Tuning a minibinder against a Solanum zinc-binding domain protein

The starting design is a helical minibinder of 77 residues that lies across a largely hydrophobic, helical face of its target, a reverse transcriptase zinc-binding domain-containing protein from Solanum. The structures and binding effects described here may look convincing, but all are computed and none has been measured.

Target sequence: MRRKFQIVNRCYMCLCNSESINHLFLHCTVATGLWNMFFSLFGLTWVMPRSLREAFVCWSSWKVGKSVKHIWSLVPACILWCLWTERNKRCFDGTPTPIFTFKARCLITLFGWVNLSPVLSVDSFLEFISSIDLCC

Starting binder: MAKKIKLTKEQKEKYEKYFKSPKEFEDFVIFISGYADEGYDVDELFELQREYSELFGGMSPAEALEKLRKELLADAA

Here is the predicted structure of the unmutated complex.
């Protein structure tokens, strides 16, 4: 049996809870901070959902202006990617990015994607979330 | 209301060359102007953009998510 059985990793981002998909990407204080930052940038408020799937369903159903809908649709992918890359940096390099700098990196990632991106479909993102939910 | 930041000649010469076009450079300057007012250091913002371009430039959101999925599954193995 070659599984990493019985290894309970503390979340590399907050150091306070066990790492899980829903914790890393949603409930961790770092992850929550990113979701709230982007809602605030669009002038919106929300109630934090219980799961990543619920967060995305909520996000995709939100009524935003036509001119910003493209940018809005990229934000969940941006959040997940930036959390994952920072988590890996901390896990393998051991040096956390200061929170102020990490938030700036997330905004710059979104800027880069707005200039490059095809539209992500809601169905594609739901398939992605399903695939990572089954992993752990 | 953030005003567009003014770059020194030295900053312009240093950073503009890392963008594909003068338009992309000006769009970035407009984008970061709001964050400079919030206390972000302008040189740090440009450096973060350069790091993004070198490591992940050209990667679409879909490609990034697929890379994330593959890495997550490999880590769980």
């Amino acid at each position: 049996m070659r599984r990493k059985f019985q290894i309970v990793n503390r979340c590399y981002m907050c150091l306070c809870n066990s790492e899980s998909i829903n914790h890393l990407f949603l409930h961790c204080t770092v992850a929550t901070g990113l979701w709230n930052m982007f809602f605030s940038l669009f002038g919106l408020t929300w109630v934090m959902p219980r799961s990543l799937r619920e967060a995305f369903v909520c996000w995709s159903s939100w009524k935003v202006g036509k001119s910003v809908k493209h940018i809005w649709s990229l934000v969940p992918a941006c959040i997940l990617w930036c959390l994952w890359t920072e988590r890996n940096k901390r896990c393998f390099d051991g040096t956390p990015t200061p929170i102020f700098t990490f938030k700036a990196r997330c905004l710059i990632t979104l800027f880069g994607w707005v200039n490059l991106s095809p539209v992500l479909s809601v169905d594609s993102f739901l398939e992605f979330i399903s695939s990572i939910d089954l992993c752990c | 209301m953030a005003k567009k930041i003014k770059l020194t000649k030295e900053q312009k010469e240093k950073y503009e060359k890392y963008f594909k076009s003068p338009k992309e450079f000006e769009d970035f300057v407009i984008f970061i102007s709001g964050y400079a007012d919030e206390g972000y250091d302008v040189d740090e913002l440009f450096e973060l953009q350069r790091e993004y371009s070198e490591l992940f430039g050209g990667m679409s959101p879909a490609e990034a998510l697929e890379k994330l999925r593959k890495e997550l599954l490999a880590d769980a193995a």

The binder's second and third helices gather around the target helix that carries Thr101, Leu107, Ile108 and Phe111. A loop then leads into the binder's fourth helix, which runs past the target's Trp113, Trp81, Trp84 and Phe128 and ends in a salt bridge to its Arg87. Each variant is built on, and compared with, the best design so far, called the reference.

Modeling suggests that with F31K the binder loses a great deal of affinity. In the reference, its Phe31 rests against the target's Leu107 and Phe111, whereas the variant has no reliable pose. Lysine probably fails because it brings a charge to a greasy patch that offers it no partner.

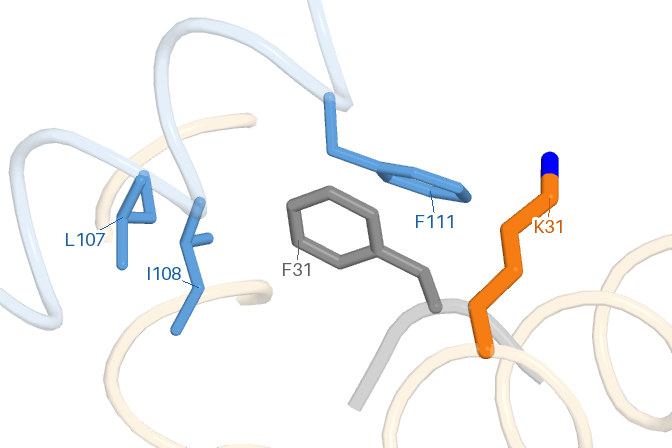
F31K laid onto the earlier pose near target Leu107, Ile108 and Phe111, with the old side chain in gray, the new one in orange and the target's residues in blue. Only one of the repeated predictions is pictured each time, with dashes for its possible hydrogen bonds; the description keeps to bonds found in a majority of the models.

The P61F/D75Y variant is predicted to bind less tightly than the reference. Binder Pro61 starts the fourth helix, tucked among the target's Leu74, Trp113, Ser117 and Leu120, while Asp75 pairs with target Arg87 at the other end. The variant cannot be placed with confidence. Crowding around the proline's site and loss of the salt bridge are both plausible causes.

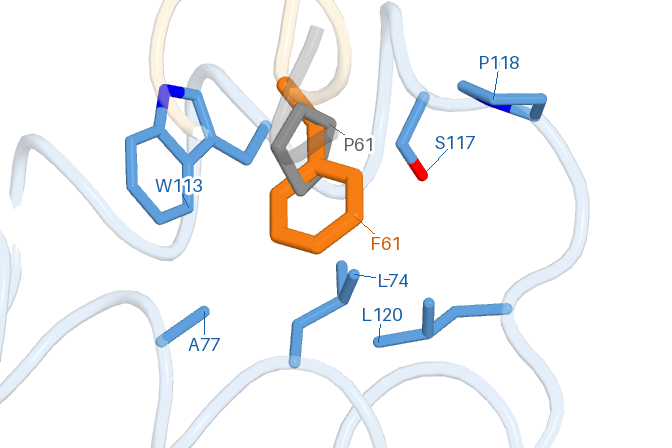
P61F with target Leu74, Ala77, Trp113, Ser117, Pro118 and Leu120.

In the R69H/L72R variant, the modeled interaction is weakened. On the fourth helix, Arg69 had leaned on the target's Phe128, and Leu72 on its Ile21, Trp84 and Ile132. No dependable pose emerges. Arginine looks a poor match for the leucine's nonpolar surroundings, though the histidine may share the blame.

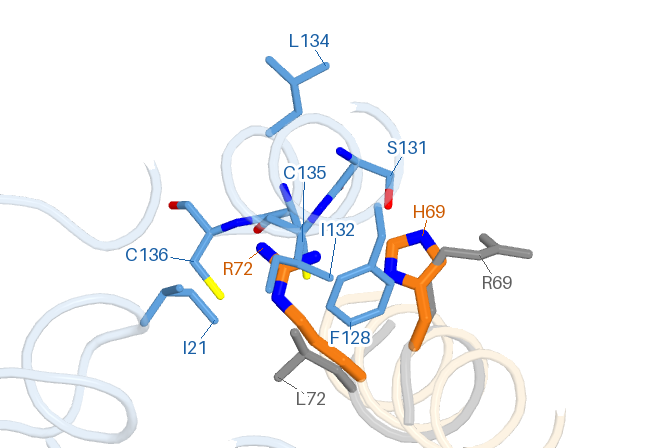
R69H/L72R laid onto the earlier pose, near target Ile21, Phe128, Ile132 and Cys135.

Y35L/R69L is a predicted gain for binding and becomes the reference. Leu69 keeps the arginine's contact with target Phe128 and adds Ser131, while Leu35, on the second helix, only grazes the target Leu107 that tyrosine had rested on. Elsewhere, binder Phe31 reaches target Ile108, binder Tyr40 hydrogen-bonds to the backbone of target Phe100, and binder Asp27 leaves target Phe111. An uncharged leucine should suit the aromatic surface of Phe128, but the two mutations were not tried separately.

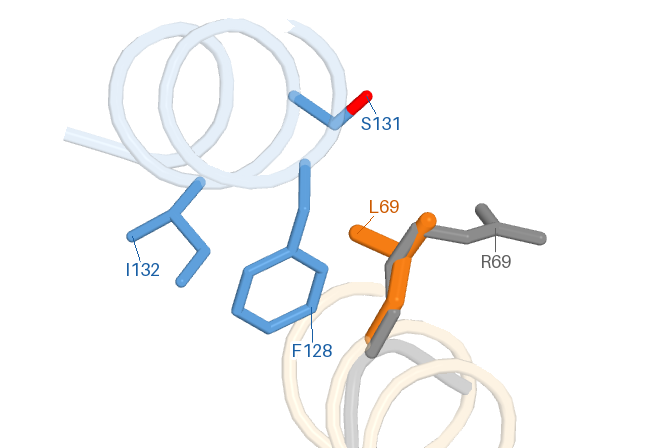
R69L beside target Phe128, Ser131 and Ile132.

Next comes E44S, which hurts predicted binding. Glu44, on the binder's third helix, touches target Thr101 and makes a hydrogen bond to it. Serine holds no lasting contact with the target, presumably because it is too short to span the gap.

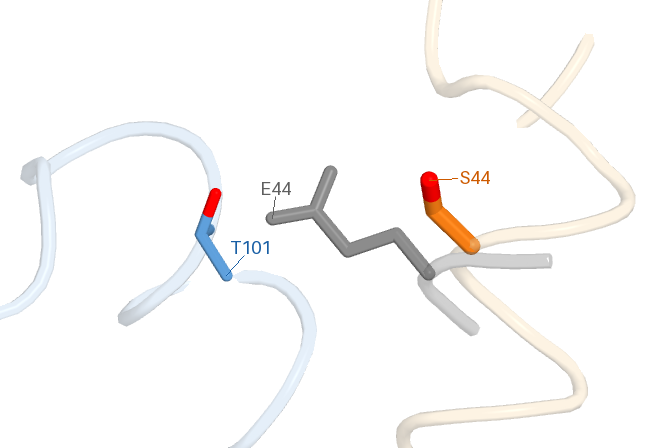
E44S and target Thr101.

For S60F/A64W, the prediction is much weaker binding. The binder's loop residue Ser60 only brushes target Trp113, but Ala64, on the fourth helix, fits against both Trp81 and Trp113 of the target. With two large rings in their place, the model finds no convincing pose. There may be too little room, though the pairing hides which ring matters more.

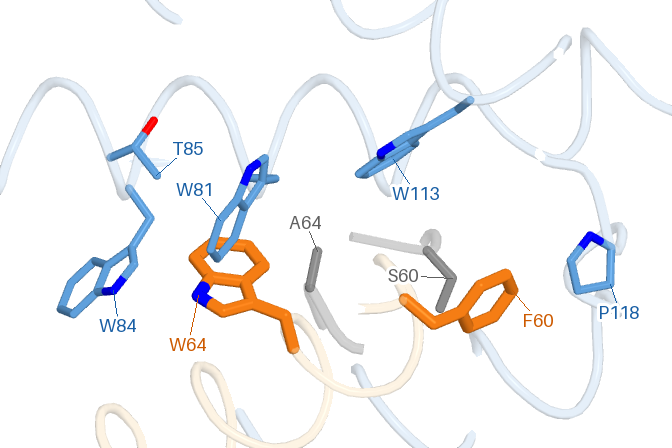
S60F/A64W laid onto the earlier pose, near target Trp81, Trp84, Trp113 and Pro118.

Modeling indicates that E51D/A64H costs the binder affinity. On the third helix, Glu51 forms a salt bridge with target Arg105, which the shorter aspartate does not keep. His64 still meets the same two tryptophans, but the pose shifts. The binder's second helix picks up target Phe125 and Leu126, while binder Leu65 loses target Phe125 and Phe128, and binder Leu48 loses target Ala104. The histidine may act as a wedge, the missing salt bridge may loosen the fit, or both.

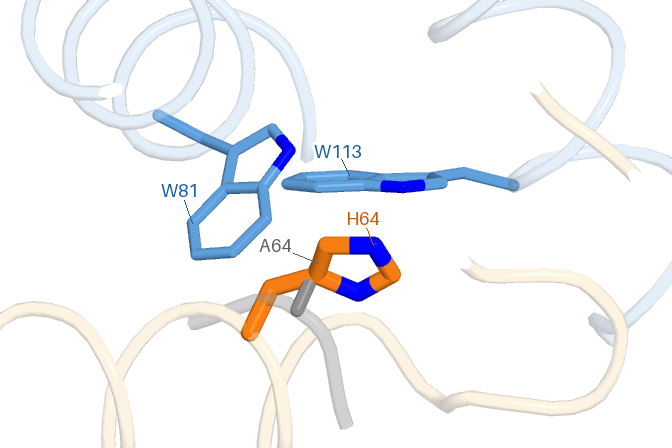
A64H against target Trp81 and Trp113.

The K67F/E71Y complex is expected to be less tight than the reference. In the fourth helix, Phe67 adds target Trp84 to the Trp81 contact that lysine made, while Tyr71 stays on Trp84 but lacks glutamate's hydrogen bond to it. The binder shifts, with its second helix gaining target Val122 and Leu126. Its Leu65 comes off target Phe125 and Phe128, and its Leu68 comes off target Phe25. The new rings seem to be accommodated at the expense of existing packing.

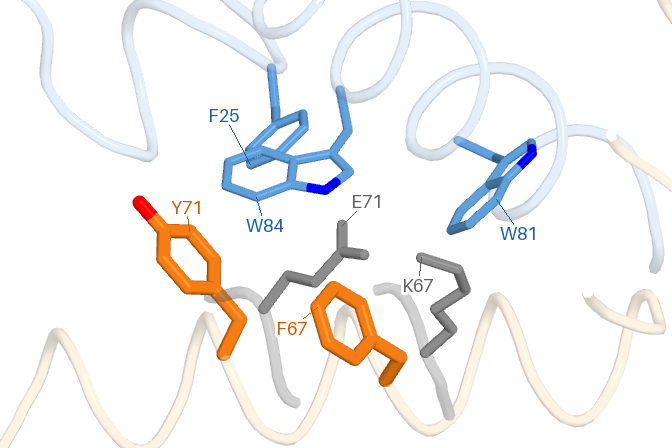
K67F/E71Y near target Phe25, Trp81 and Trp84, with the old binder laid onto the new pose.

In the L35F variant, the computed interaction is weaker. Where leucine just skimmed target Leu107, phenylalanine settles against it and reaches target Leu41 too. Binder Asp27 regains target Phe111 and binder Tyr52 gains target Ile108, while binder Phe31 loses Ile108. That loss might matter, but the contacts do not clearly explain the result.

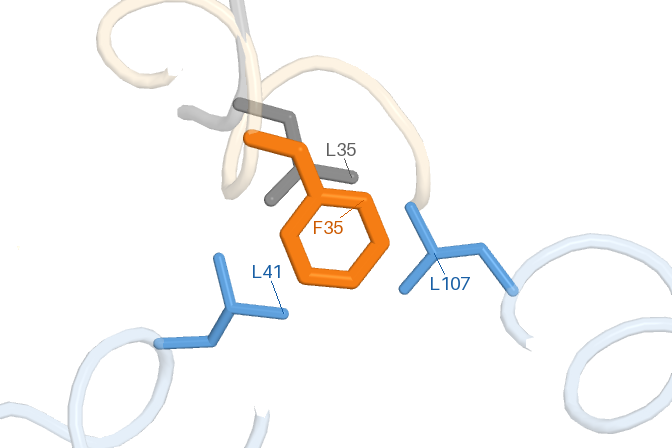
L35F near target Leu41 and Leu107, with the old binder laid onto the new pose.

L68Q is a large predicted loss for binding. Binder Leu68 sits in a pocket formed by the target's Phe25, Leu80, Trp81, Trp84 and Phe128, and the glutamine variant has no trustworthy pose. The two side chains are similar in size, so the likely problem is burying a polar amide among nonpolar walls.

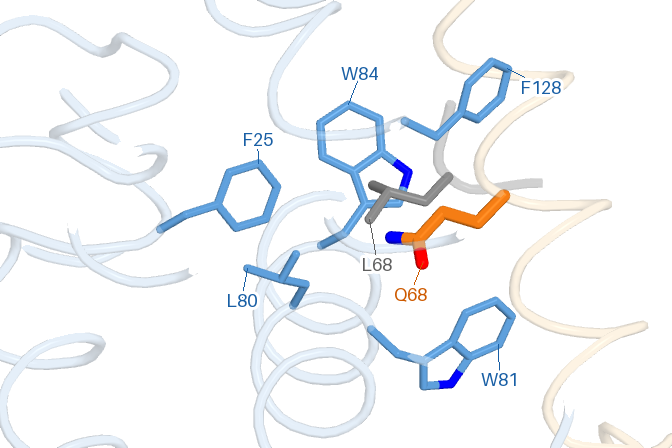
L68Q among target Phe25, Leu80, Trp81, Trp84 and Phe128.

P61W/E71L hurts modeled binding badly. The mutations remove the proline nestled against target Leu74, Trp113 and Leu120, along with the glutamate that hydrogen-bonds to target Trp84, and the pose becomes uncertain. Both aromatic replacements for Pro61 have now fared poorly, which suggests a tight space, although each came with a second mutation.

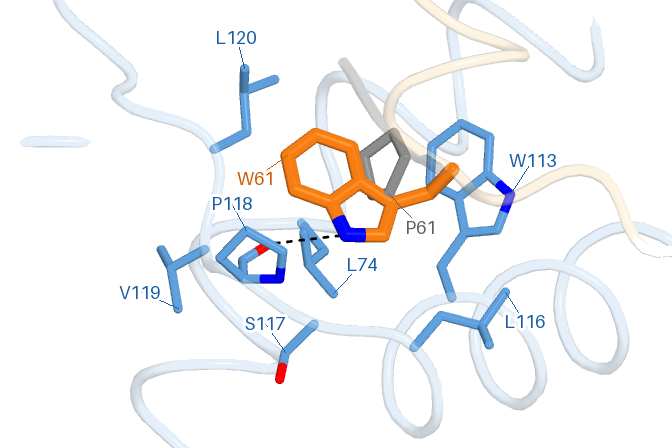
P61W with target Leu74, Trp113, Leu120 and neighboring loop residues.

For Q49M/G58W, the predicted effect is weakened binding. On the third helix, Met49 extends glutamine's contact with target Ile108 to include Phe111. In the loop, Trp58 lies against target Gly112 and Leu116, where glycine had hardly touched Leu116, and binder Tyr52 gains a hydrogen bond to target Trp113. These additions do not explain the decline. One possibility is that the loop is strained by trading flexible glycine for so bulky a residue.

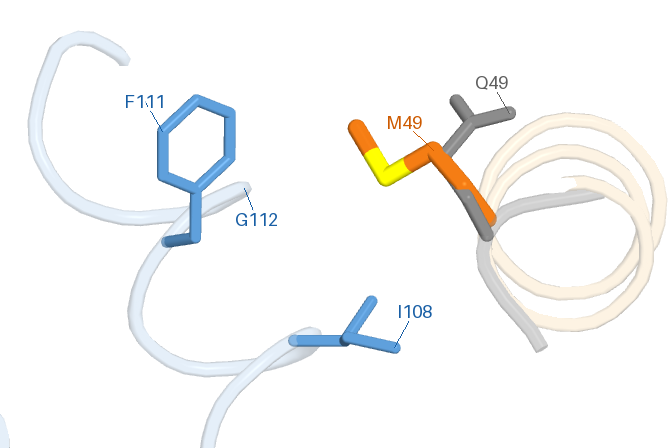
Q49M near target Ile108, Phe111 and Gly112.

Modeling suggests that with Q49Y the binder gains affinity, and this variant becomes the reference. Tyrosine covers the target's Ile108 and Phe111, where glutamine reached only Ile108, and binder Asp27 returns to Phe111. A broad ring probably suits this hydrophobic patch. Methionine reached the same residues, but its pairing with G58W prevents a fair comparison.

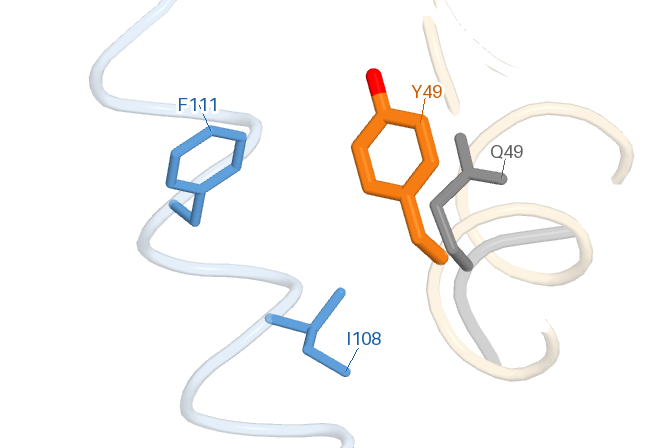
Q49Y against target Ile108 and Phe111.

The F56H/G58N variant is predicted to bind more tightly and is carried forward as the reference. His56, at the end of the third helix, keeps phenylalanine's contact with target Trp81. Asn58 gives up glycine's faint touch on target Leu116, and binder Leu48 gains target Arg105. The contacts say little about why this helps. More polar residues may suit this turn, and asparagine tolerates some of the backbone shapes that glycine adopts.

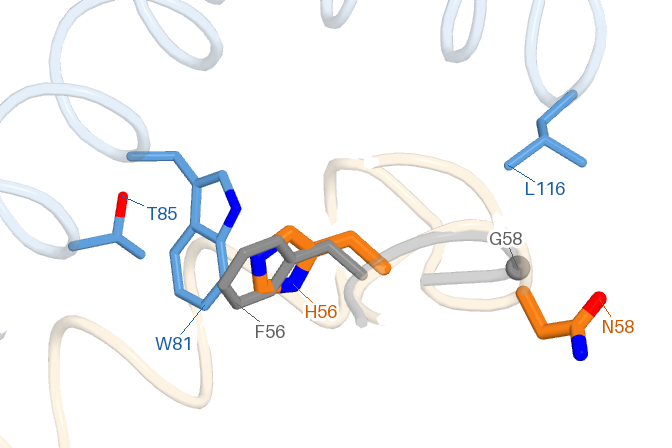
F56H/G58N near target Trp81, Thr85 and Leu116.

In the K67L variant, the modeled interaction is about as strong as before, so the reference stays. Leucine lies against target Trp81 as lysine did, while binder Leu72 loses target Ile21. The carbon stretch of lysine apparently supplies all the packing that leucine can offer here.

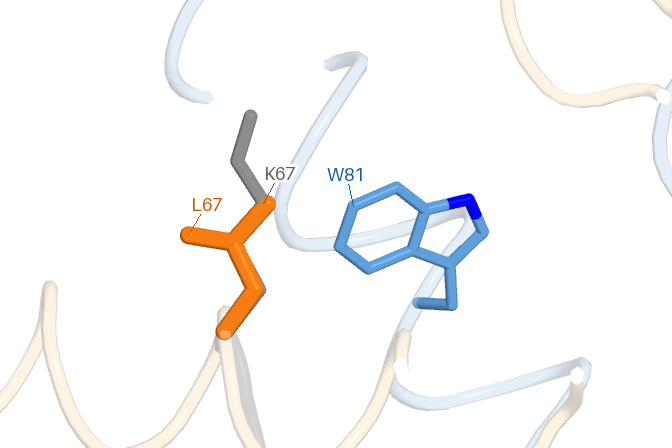
K67L beside target Trp81.

E44M is predicted to be roughly binding-neutral and is not kept. Methionine gives up the hydrogen bond to target Thr101 and makes only glancing contact with it, while binder Leu45 gains target Ile108. Since serine did worse, a long side chain may matter more than the hydrogen bond, or the new packing may compensate.

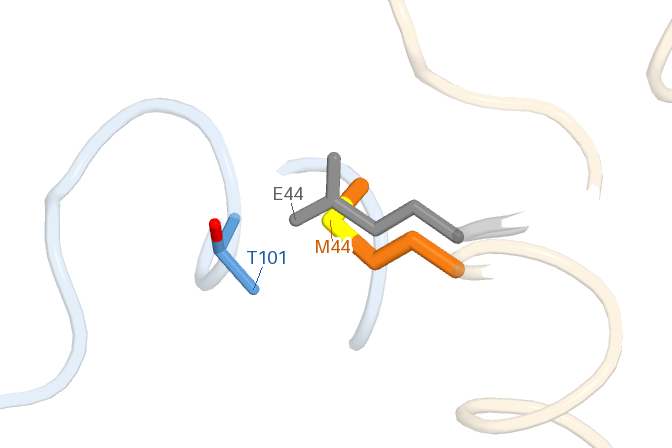
E44M and target Thr101.

F31Y neither helps nor hurts computed binding appreciably, leaving the reference in place. Tyrosine keeps target Leu107 and Phe111, trades Ile108 for Phe125 and Ile129, and hydrogen-bonds to the backbone of Leu107. That bond may merely repay the cost of taking a hydroxyl out of water. Set beside the lysine result, this suggests that the site welcomes an uncharged ring.

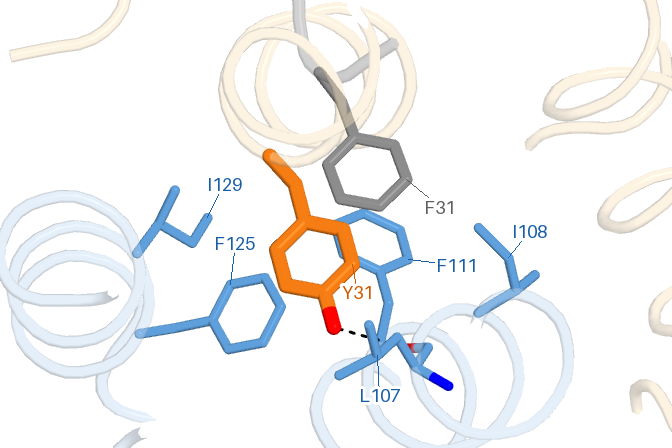
F31Y among target Leu107, Ile108, Phe111, Phe125 and Ile129.

For D27M/A64W, predicted binding falls below the reference. Met27, on the second helix, touches target Phe111 as aspartate did, and Trp64 contacts target Trp81 and Trp113 as alanine did. Binder Leu45 gains target Ile108 and binder Leu72 gains target Phe25, but the loop's Met59 loses target Trp81. Tryptophan can evidently be accommodated here, perhaps by displacing its neighbor. Every variant that enlarges Ala64 has done worse, although none changes it alone.

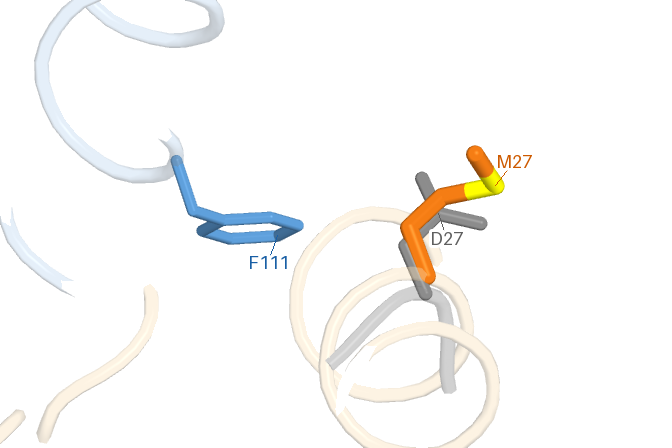
D27M beside target Phe111.

Modeling suggests that with E24K/L68H the binder loses much of its affinity. On the second helix, Glu24 had rested on target Phe111, whereas lysine only brushes target Asn115. His68 keeps target Trp81 and Trp84 but loses Phe25, Leu80 and Phe128. The binder's Met59, Pro61 and Ala64 also lose contacts, while its Leu45, Leu55 and His56 gain some. Given the L68Q result, a polar group in the leucine's pocket is the likelier culprit.

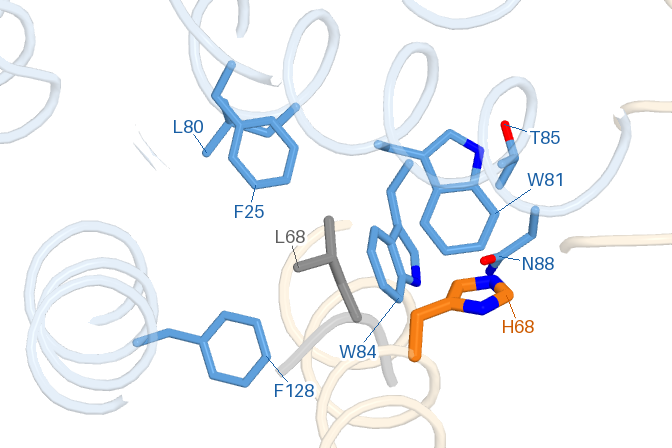
L68H near target Phe25, Leu80, Trp81, Trp84 and Phe128.

The best design overall is Y35L/Q49Y/F56H/G58N/R69L, which has a confidently modeled interface and is predicted to bind far better than the starting design.

Final binder: MAKKIKLTKEQKEKYEKYFKSPKEFEDFVIFISGLADEGYDVDELFELYREYSELHGNMSPAEALEKLLKELLADAA

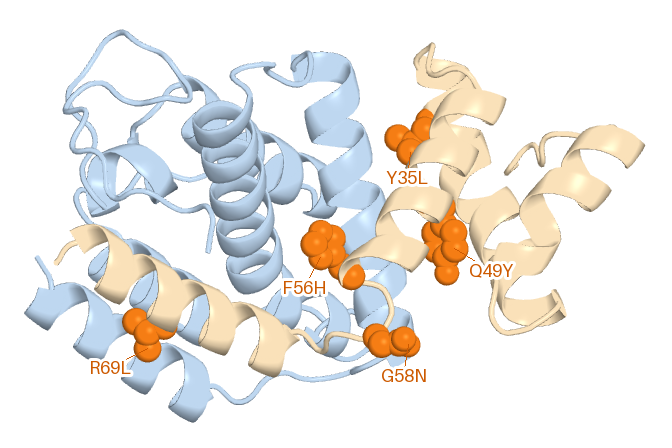
The final complex, with the target in pale blue, the binder in pale orange and the side chains that differ from the start as orange spheres.

Against this target, the predictions favor a binder that covers two hydrophobic regions. Around the target's Leu107, Ile108 and Phe111, they favor aromatic rings: phenylalanine or tyrosine at binder position 31 and tyrosine at 49, with leucine preferred to phenylalanine at 35. Around the target's Trp81, Trp84 and Phe128, they favor leucine at binder position 68 above all, flanked by Leu65, Leu69 and Leu72. Compact residues at binder positions 61 and 64 and the His56/Asn58 pair at the turn also appear suitable, though that evidence comes from paired mutations.

At the margins, the favored design keeps a long side chain at binder position 44 and the acidic Glu51, Glu71 and Asp75, which face the target's Arg105, Trp84 and Arg87. The predictions argue against a charge at binder position 31, polar groups at 68 and added bulk near the start of the fourth helix. They also show that extra contacts alone are no promise of a better design.